# Supplementary Note: Sequence Changes in a Nanobody Directed at a Knr4/Smi1-like Domain

The target was a Knr4/Smi1-like domain-containing protein from Chitinophaga, and the sequence used may be a single domain of it.

Target sequence: MAYLDFIKNYLPRLSKARGCTEEEIIQLEQKHQLRLPAAYKEYLRLFGKNTGGLLEGFYTTIDEVEQNAATIEFDMVNTEHSHQFKIAPGMFFFGQWQGTVLYFICDGNENPPVYMVESLDDIVQYTNTFTDFVRAEGL

The binder was a nanobody of 115 residues, numbered here sequentially along the chain.

Starting binder sequence: QVQLVESGGGLVQAGGSLRLSCAASGFTFSSHIMYWYRQAPGKEREWVAAILLLLGLTEYADSVKGRFTISRDNAKNTVYLQMNSLKPEDTAVYYCYVFDGGEYWGQGTQVTVSA

The predicted pose of the binder on its target:
């Protein structure tokens, strides 16, 4: 572990936190046909079943991520007029905000930048690393 | 069924040491944060220490920093509280605590520190 050490400062506030099992993470990787970054897998092992209040409003538990993934796939298929944004192999959408902003990371970097997509067209790098995202938006 | 069972309490002279144990069952131990709390007579229950079981990350109340150490043995589903340099003000019933869809407390173990 090396990515989320800063959460020790908040342990008294995170009592409801609960992580995913390794089997759940493996099944997630198999379903999406990608290898998830180490920093994001660490997040899932700590907070993937209940965040305890961390990243509240971003819908980042493993069940919420799966619901978001299904919704994204449906919306992308049904918005035939959007030609600028396509989901590419290696993109993994791990969270959303208010149903309009989607957050994703890419495989290949173990602590990758976090990107956001507004209105299906604009991709913006939001933070330099996944750790930075959790630190900045967490609580 | 979540169960927490504390042990290791007792009577000890000031300056002494004591080690508490909390045996846990009924949940996936390593995926949680576990806590020690204490309650002295006539006072409210207060937080003492926390441990993130997967990573072993710890934090302490200011009143016990440097004297108490929380630790765990994931293979035995057990959390410990090593209490050194004990003071009369450490006298309390000590409880371990976990959240797993609800709050779960052990029965508590009495620690009494004599002057």
């Amino acid at each position: 572990m090396a990515y989320l050490d800063f959460i020790k400062n908040y342990l008294p506030r995170l009592s409801k936190a609960r992580g995913c099992t390794e089997e759940e993470i493996i099944q997630l990787e198999q379903k999406h046909q990608l290898r998830l970054p180490a920093a994001y897998k660490e997040y899932l092992r700590l907070f993937g079943k209940n965040t305890g209040g961390l990243l509240e409003g971003f819908y980042t538990t493993i069940d919420e991520v799966e619901q978001n993934a299904a919704t994204i796939e449906f919306d992308m298929v049904n918005t035939e007029h959007s030609h600028q944004f396509k989901i590419a192999p290696g993109m993994f959408f791990f969270g959303q905000w208010q149903g309009t902003v989607l957050y994703f990371i890419c495989d290949g970097n173990e602590n990758p930048p976090v990107y956001m997509v507004e209105s299906l067209d604009d991709i913006v790098q939001y933070t330099n690393t996944f750790t930075d995202f959790v630190r900045a938006e967490g609580l | 069924q979540v169960q927490l069972v504390e042990s290791g309490g007792g009577l000890v002279q000031a300056g002494g040491s004591l080690r508490l144990s909390c045996a846990a069952s009924g949940f996936t131990f390593s995926s949680h944060i576990m806590y020690w709390y204490r309650q002295a007579p006539g006072k409210e229950r207060e937080w003492v220490a926390a441990i993130l079981l997967l990573l072993g990350l710890t934090e302490y109340a200011d009143s016990v920093k440097g004297r108490f150490t929380i630790s765990r043995d994931n293979a035995k589903n057990t959390v410990y509280l090593q209490m050194n340099s004990l003071k009369p003000e450490d006298t309390a019933v000590y409880y371990c605590y976990v959240f797993d869809g609800g709050e779960y407390w052990g029965q508590g173990t009495q620690v009494t520190v004599s002057a």

## The site and the starting interface

The site on the target combined a greasy helical surface with a positively charged loop. The helices offered I7, L11 and L46, with charged residues such as D5, K8, E42 and R45 among them. The loop from L14 to C20 added K16 and R18, along with exposed backbone.

In the starting design, binder CDR1 ran along this loop: S31 met target G19, H32 lay against R18, I33 packed against L11 and L14, and Y35 reached L11 and S15. The leucines of CDR2 covered the helices. In CDR3, F99 rested on target K16 and D100 formed a salt bridge with R18.

All structures and binding effects below were computed, not measured; a model's judgement of the interface stood in for experiment. Each mutant was compared with the best design so far.

## The CDR1 tip and the CDR3 arm

Here S31G, at the tip of CDR1, was examined. Binding to the target was predicted to be diminished by it. S31 had made a backbone hydrogen bond with target G19 and had also packed against that residue. G31 kept the hydrogen bond but lost the packing, as glycine has no side chain to offer. That small loss may have contributed to the decline. The starting design was retained.

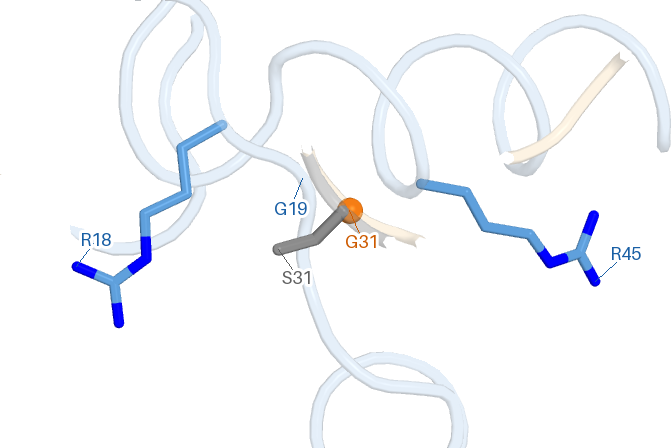
The target bound by the S31G variant, with the old side chain in gray, the new one in orange and target residues R18, G19 and R45 in blue. Each close-up shows one of several predicted models, with close polar atoms joined by dashes; the discussion ignores those that don't recur across predictions.

The next mutant carried F99D, in CDR3. This variant was predicted to associate with the target more readily than the best design so far. F99 had rested its ring on target K16. D99 still packed there and added a salt bridge to the same lysine. The likely reason is charge: an acidic side chain suits a lysine better than a neutral ring does. F99D was carried forward.

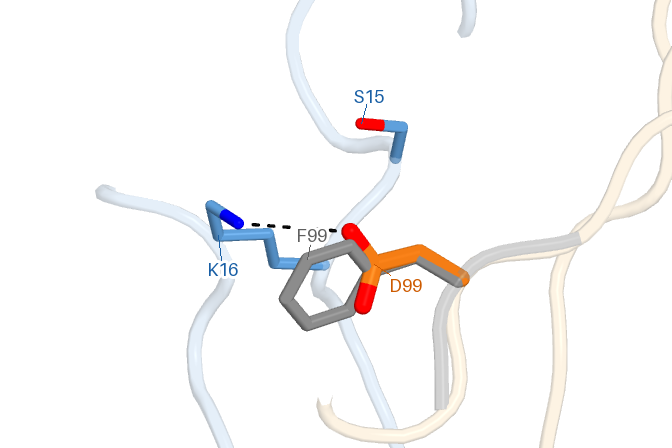
The target bound by the F99D variant, with target residues S15 and K16 drawn.

## The CDR2 leucines

The L52S substitution, in CDR2, was predicted to reduce affinity for the target severely. L52 had packed against target L11 and L46, in the greasy part of the site. The model gave no trustworthy placement for the mutant, so the contacts of S52 cannot be described. Serine is smaller and more polar than leucine, and probably could not replace its hydrophobic contact. The best design so far kept L52.

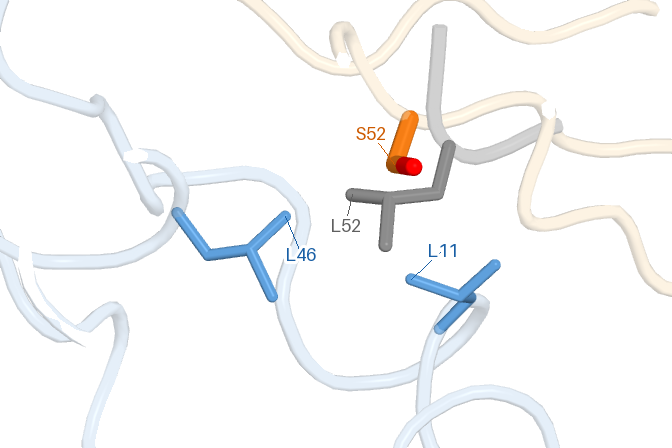
The target bound by the L52S variant, with target residues L11 and L46 drawn.

## CDR1 position 29 and its neighbours

Three changes were then made together: F29N and H32I in CDR1, and T58D in CDR2. The affinity of the F29N/H32I/T58D variant, set against the best design so far, was predicted to come out ahead. F29 had held no steady contact, whereas the side chain of N29 hydrogen-bonded to the backbone of target A17 and packed against R18. I32 gave up the contact H32 had made with R18. D58, like T58 before it, only grazed target K8 and L11.

The neighbouring residues shifted too. T28 gained a hydrogen bond to target R18. S31 exchanged its backbone hydrogen bond and packing at G19 for side-chain hydrogen bonds to the backbone of G19 and L46. The new polar contacts of N29 are a plausible source of the gain, but this mutant could not divide the credit among its changes. All three were carried forward.

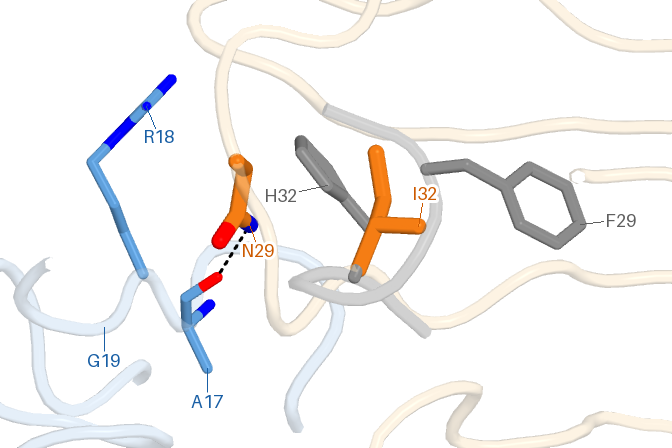
The target bound by the F29N/H32I/T58D variant, with the old binder laid onto the new pose, F29N and H32I shown, and target residues A17, R18 and G19 drawn.

Here N29F was examined alone, restoring the original phenylalanine. Binding to the target was predicted to be diminished by it. The hydrogen bond from N29 to the A17 backbone and its packing on R18 both disappeared, and F29 found no steady partner. T28 also lost its hydrogen bond to R18, while I32 gained packing there. Phenylalanine's side chain cannot form the hydrogen bonds that asparagine's can, which probably explains much of the loss. N29 stayed.

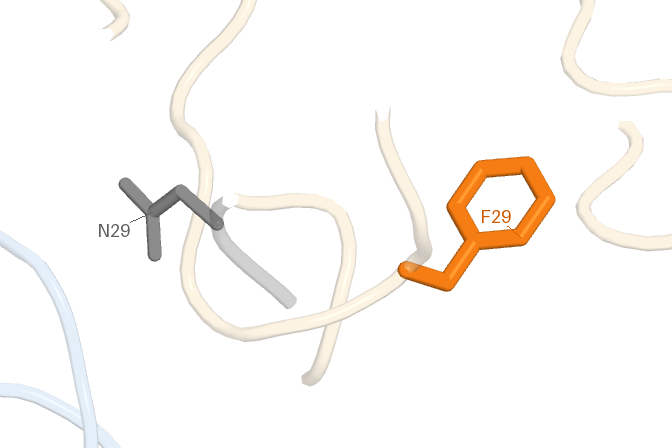
The target bound by the N29F variant, with the old binder laid onto the new pose and no target residue close enough to be drawn.

## Across the three loops

The next mutant combined Y35N in CDR1, L54F in CDR2 and D99N in CDR3. This variant was predicted to associate with the target far less readily than the best design so far. Y35 had packed against target L11 and S15 and hydrogen-bonded to the backbone of both. N35 kept only a hydrogen bond to S15. F54 held the same partners as L54, target R45 and L46. N99 still packed on S15 and K16 but, being uncharged, lost the salt bridge to K16. Elsewhere, L52 lost its packing on I7. The losses at 35 and 99 may both have mattered, but their shares cannot be separated. None of the changes was kept.

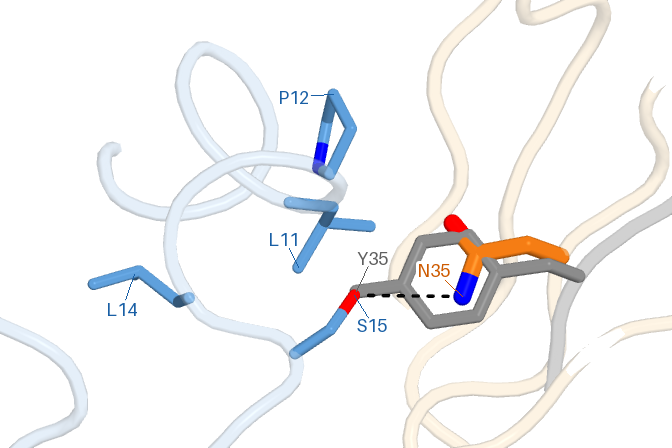
The target bound by the Y35N/L54F/D99N variant, showing Y35N with target residues L11, P12, L14 and S15.

The N29K/D58G/G101L substitution, which touched all three loops, was predicted to reduce affinity for the target. K29 hydrogen-bonded to the backbone of target S15 and A17 and still packed against R18. G58 retained only a faint contact with K8, and L101 packed on R18, where G101 had made only slight contact. Against these, T28 lost its hydrogen bond to R18, L55 its packing on L46, and L57 its packing on I7. Placing a positive lysine beside target R18 may have been unfavorable, though the combination leaves this unproven. The best design so far was unchanged.

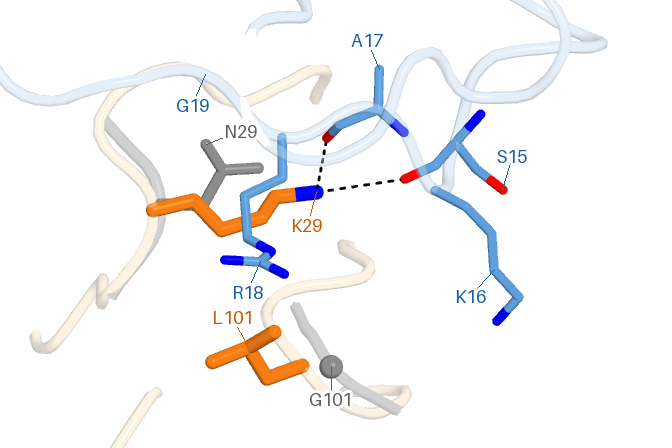
The target bound by the N29K/D58G/G101L variant, showing N29K and G101L with target residues S15, K16, A17, R18 and G19.

## The interface core and its edges

The affinity of the I33W variant, a single change in CDR1, was predicted to come out far behind when set against the best design so far. I33 had packed against target L11 and L14. No dependable pose was produced for W33, so its contacts are unknown. Tryptophan is much bulkier than isoleucine and may not have fitted the same space. I33 was retained.

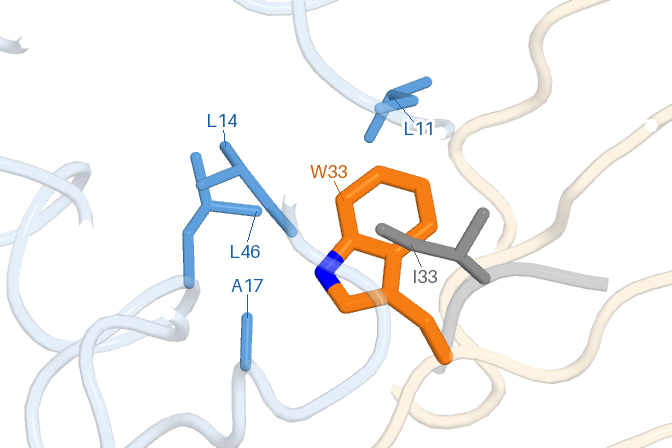
The target bound by the I33W variant, with target residues L11, L14, A17 and L46 drawn.

Here S31R and Y35L, both in CDR1, were examined with D58N in CDR2. Binding to the target was predicted to be greatly diminished by the combination. R31 packed against target R45 and L46 but lost the hydrogen bonds S31 had made to the backbone of G19 and L46. L35 packed on P12, without the hydrogen bonds or the L11 and S15 packing of Y35. N58 grazed K8 and L11, as D58 had. Contacts from L54 to L46, L57 to I7 and D99 to S15 also vanished. The like charges of R31 and target R45 were probably unhelpful, but no single change can be blamed. The previous best stood.

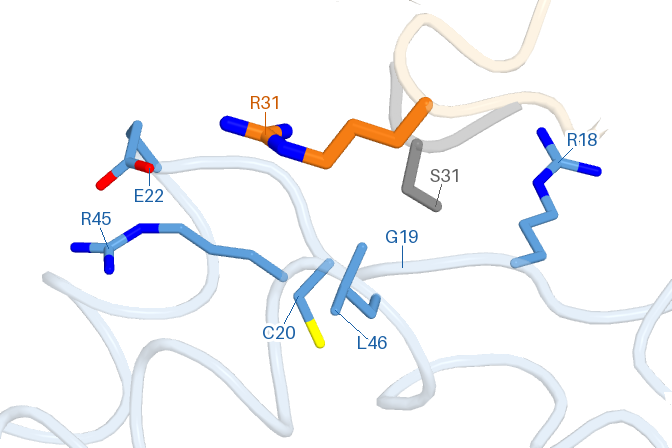
The target bound by the S31R/Y35L/D58N variant, showing S31R with target residues R18, G19, C20, E22, R45 and L46.

Next came D58Q alone, in CDR2. This variant was predicted to associate with the target less readily than the best design so far. Q58 grazed target K8 and L11 just as D58 had, and the only listed loss was the packing of L52 on I7. The contacts therefore explain little. One possibility is that removing a negative charge near K8 cost some attraction. D58 was kept.

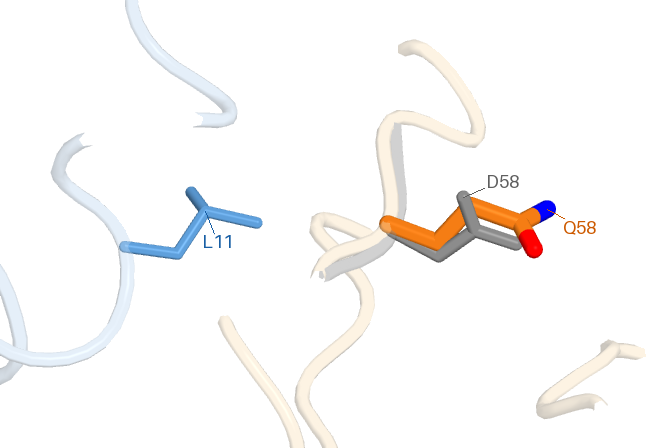
The target bound by the D58Q variant, with target residue L11 drawn.

## The CDR1 tip in its altered setting

The S31G substitution was then made again, now in a binder that also carried N29, I32, D58 and D99. It was predicted to enhance affinity for the target. S31 had hydrogen-bonded through its side chain to the backbone of target G19 and L46, and had packed against L46. G31 lost these contacts and instead made a backbone hydrogen bond with R45. L55 also lost its packing on L46. The contact changes do not account for the gain. The same change had been unfavorable in the starting design, so its predicted effect depended on the surrounding sequence. S31G was carried forward.

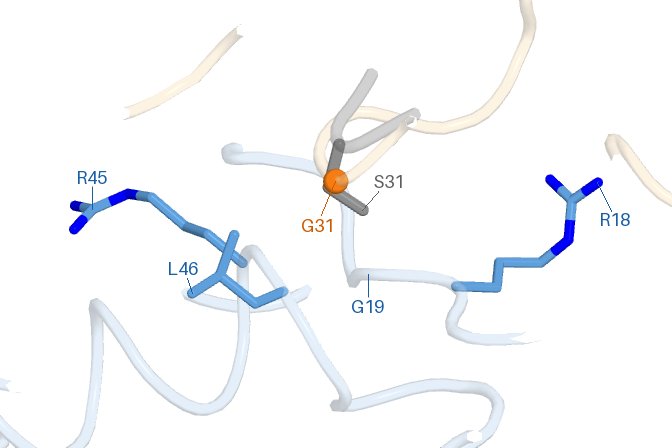
The target bound by the S31G variant, with target residues R18, G19, R45 and L46 drawn.

Three adjacent CDR1 changes followed: N29F, S30D and G31S. The affinity of the N29F/S30D/G31S variant, set against the best design so far, was predicted to come out far behind. N29 had by now hydrogen-bonded to the backbone of both target A17 and G19 while packing on R18; F29 made no steady contact. D30 lost the hydrogen bonds S30 had made to the backbone of C20 and R45. S31 gave up the backbone hydrogen bond with R45 for faint contacts with R18, G19 and R45. I32 gained packing on R18, but T28 lost its hydrogen bond there. The broad loss of polar contacts fits the decline without singling out one position. G31 and its neighbours were retained.

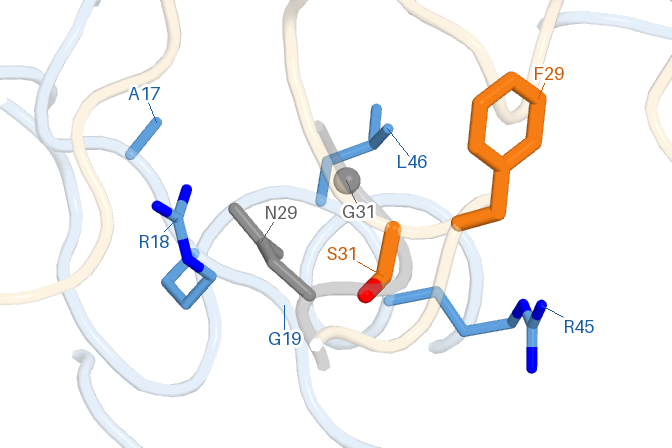
The target bound by the N29F/S30D/G31S variant, showing N29F and G31S with target residues A17, R18, G19, R45 and L46.

## The aromatic residue at CDR1 position 35

Here Y35F was examined. Binding to the target was predicted to be essentially unaffected by it. Y35 had hydrogen-bonded to the backbone of target L11 and S15 and packed against both. F35 lost the hydrogen bonds but packed on L11, P12 and S15, while L52 gained contact with L11 and L55 with L46. The added hydrophobic packing may have offset the missing hydroxyl. The best design so far kept tyrosine.

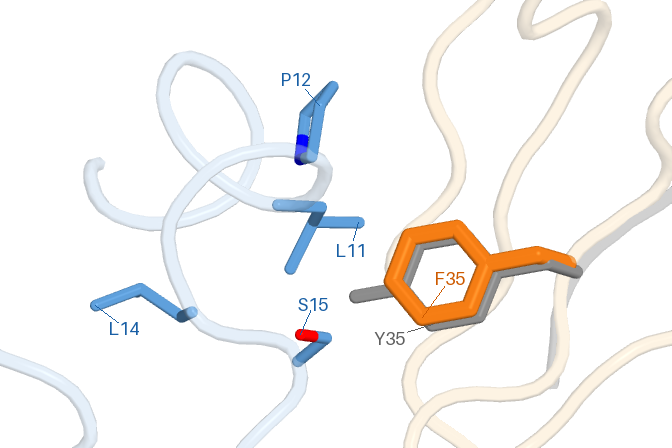
The target bound by the Y35F variant, with target residues L11, P12, L14 and S15 drawn.

## The polar contacts of CDR1

The next mutant joined N29F and S30D in CDR1 to D58T in CDR2. This variant was predicted to associate with the target far less readily than the best design so far. F29 again lacked a steady contact. D30 replaced the side-chain hydrogen bonds of S30 with a backbone hydrogen bond to target G19, and T58 still only grazed K8 and L11. Hydrogen bonds from T28 to R18 and from G31 to R45 were lost, as was packing of L52 on I7. New packing of I32 on R18 and L55 on L46 evidently did not compensate. The missing polar contacts of N29 probably contributed, but the other changes cannot be excluded. None was adopted.

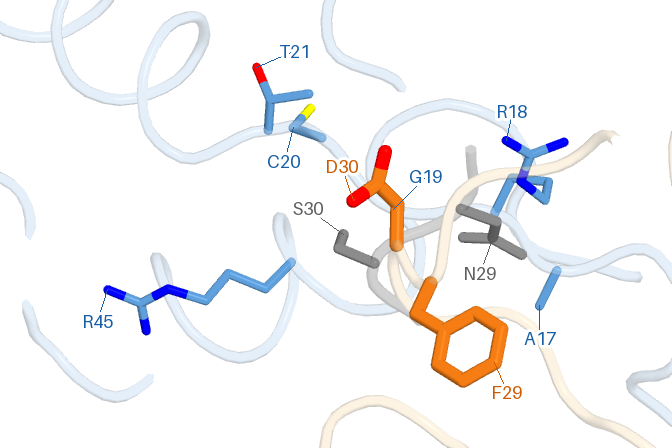
The target bound by the N29F/S30D/D58T variant, showing N29F and S30D with target residues A17, R18, G19, C20, T21 and R45.

The N29D substitution, tried alone, was predicted to reduce affinity for the target. D29 formed salt bridges with target R18 and K49, but lost the hydrogen bonds to the backbone of A17 and G19 and the packing on R18. S30 gained a backbone hydrogen bond and packing at G19 while losing its hydrogen bond to the C20 backbone, and T28 lost its hydrogen bond to R18. The new charge pairing apparently did not repay the lost contacts. N29 remained.

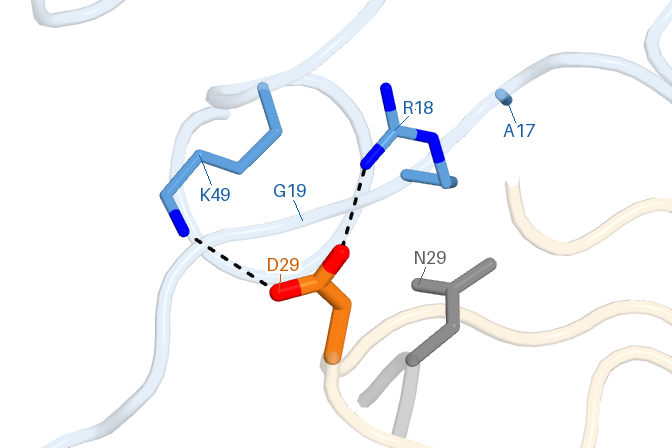
The target bound by the N29D variant, with target residues A17, R18, G19 and K49 drawn.

The affinity of the N29F variant, again a single change but now made beside G31, was predicted to come out far behind when set against the best design so far. F29 lost the hydrogen bonds to the backbone of target A17 and G19 and the packing on R18, and T28 lost its hydrogen bond to R18. As before, phenylalanine's inability to replace asparagine's side-chain hydrogen bonds is the likeliest reason. N29 was kept.

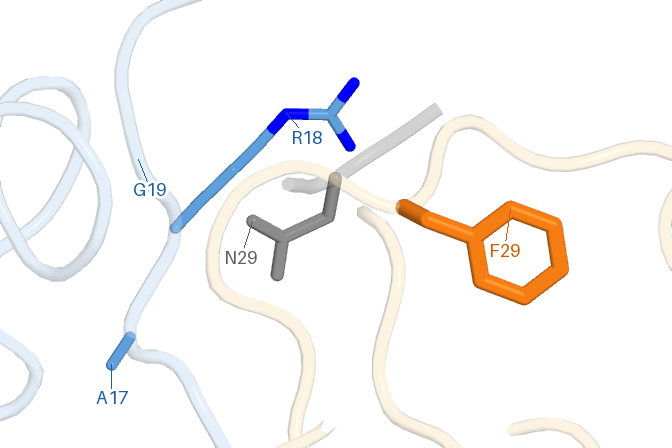
The target bound by the N29F variant, with target residues A17, R18 and G19 drawn.

## The overall best design

The best design overall was the one reached when S31G was added to F29N, H32I, T58D and F99D. It was predicted to bind far better than the starting design, with a confidently modelled interface.

Final binder sequence: QVQLVESGGGLVQAGGSLRLSCAASGFTNSGIIMYWYRQAPGKEREWVAAILLLLGLDEYADSVKGRFTISRDNAKNTVYLQMNSLKPEDTAVYYCYVDDGGEYWGQGTQVTVSA

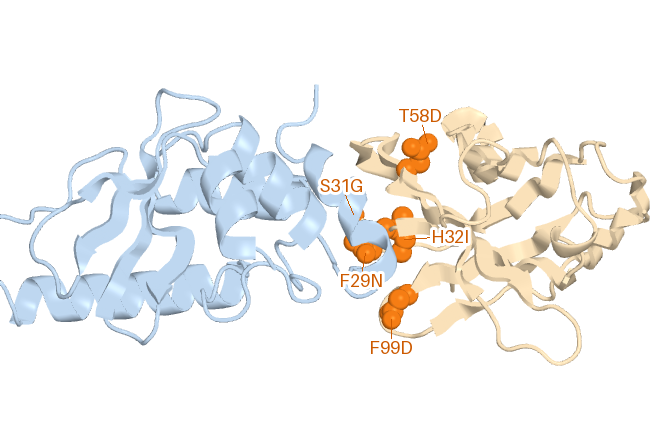
The whole final complex, with the target in pale blue, the binder in pale orange and the side chains that differ from the start as orange spheres.

## What this target wants from a binder

The predictions favored a hydrophobic centre bordered by well-placed polar and acidic groups. At the centre, L52 and I33 suited the greasy surface around target I7, L11, L14 and L46; a small polar residue at 52 or a bulky tryptophan at 33 was best avoided. Position 35 accepted tyrosine or phenylalanine about equally. Asparagine and leucine there appeared only in combinations that fared badly, so the case for an aromatic ring is suggestive.

Along the target's A17 to G19 loop, position 29 favored asparagine, which could hydrogen-bond to exposed backbone. Phenylalanine was unfavorable both times it was tested alone, as was aspartate, so charge complementarity with R18 was no substitute. Lysine was tried only alongside other changes.

Acidic residues were favored at two positions. D99 paired with target K16, and D58 lay near K8, though its faint contacts leave its benefit poorly explained. D100 kept a salt bridge with R18 in the final design but was never varied. Glycine at 31 was favored only in the altered CDR1 setting, a reminder to retest a change when its neighbours change. The separate contribution of H32I remains unknown, and the evidence against aspartate at 30 is confounded by the changes made with it.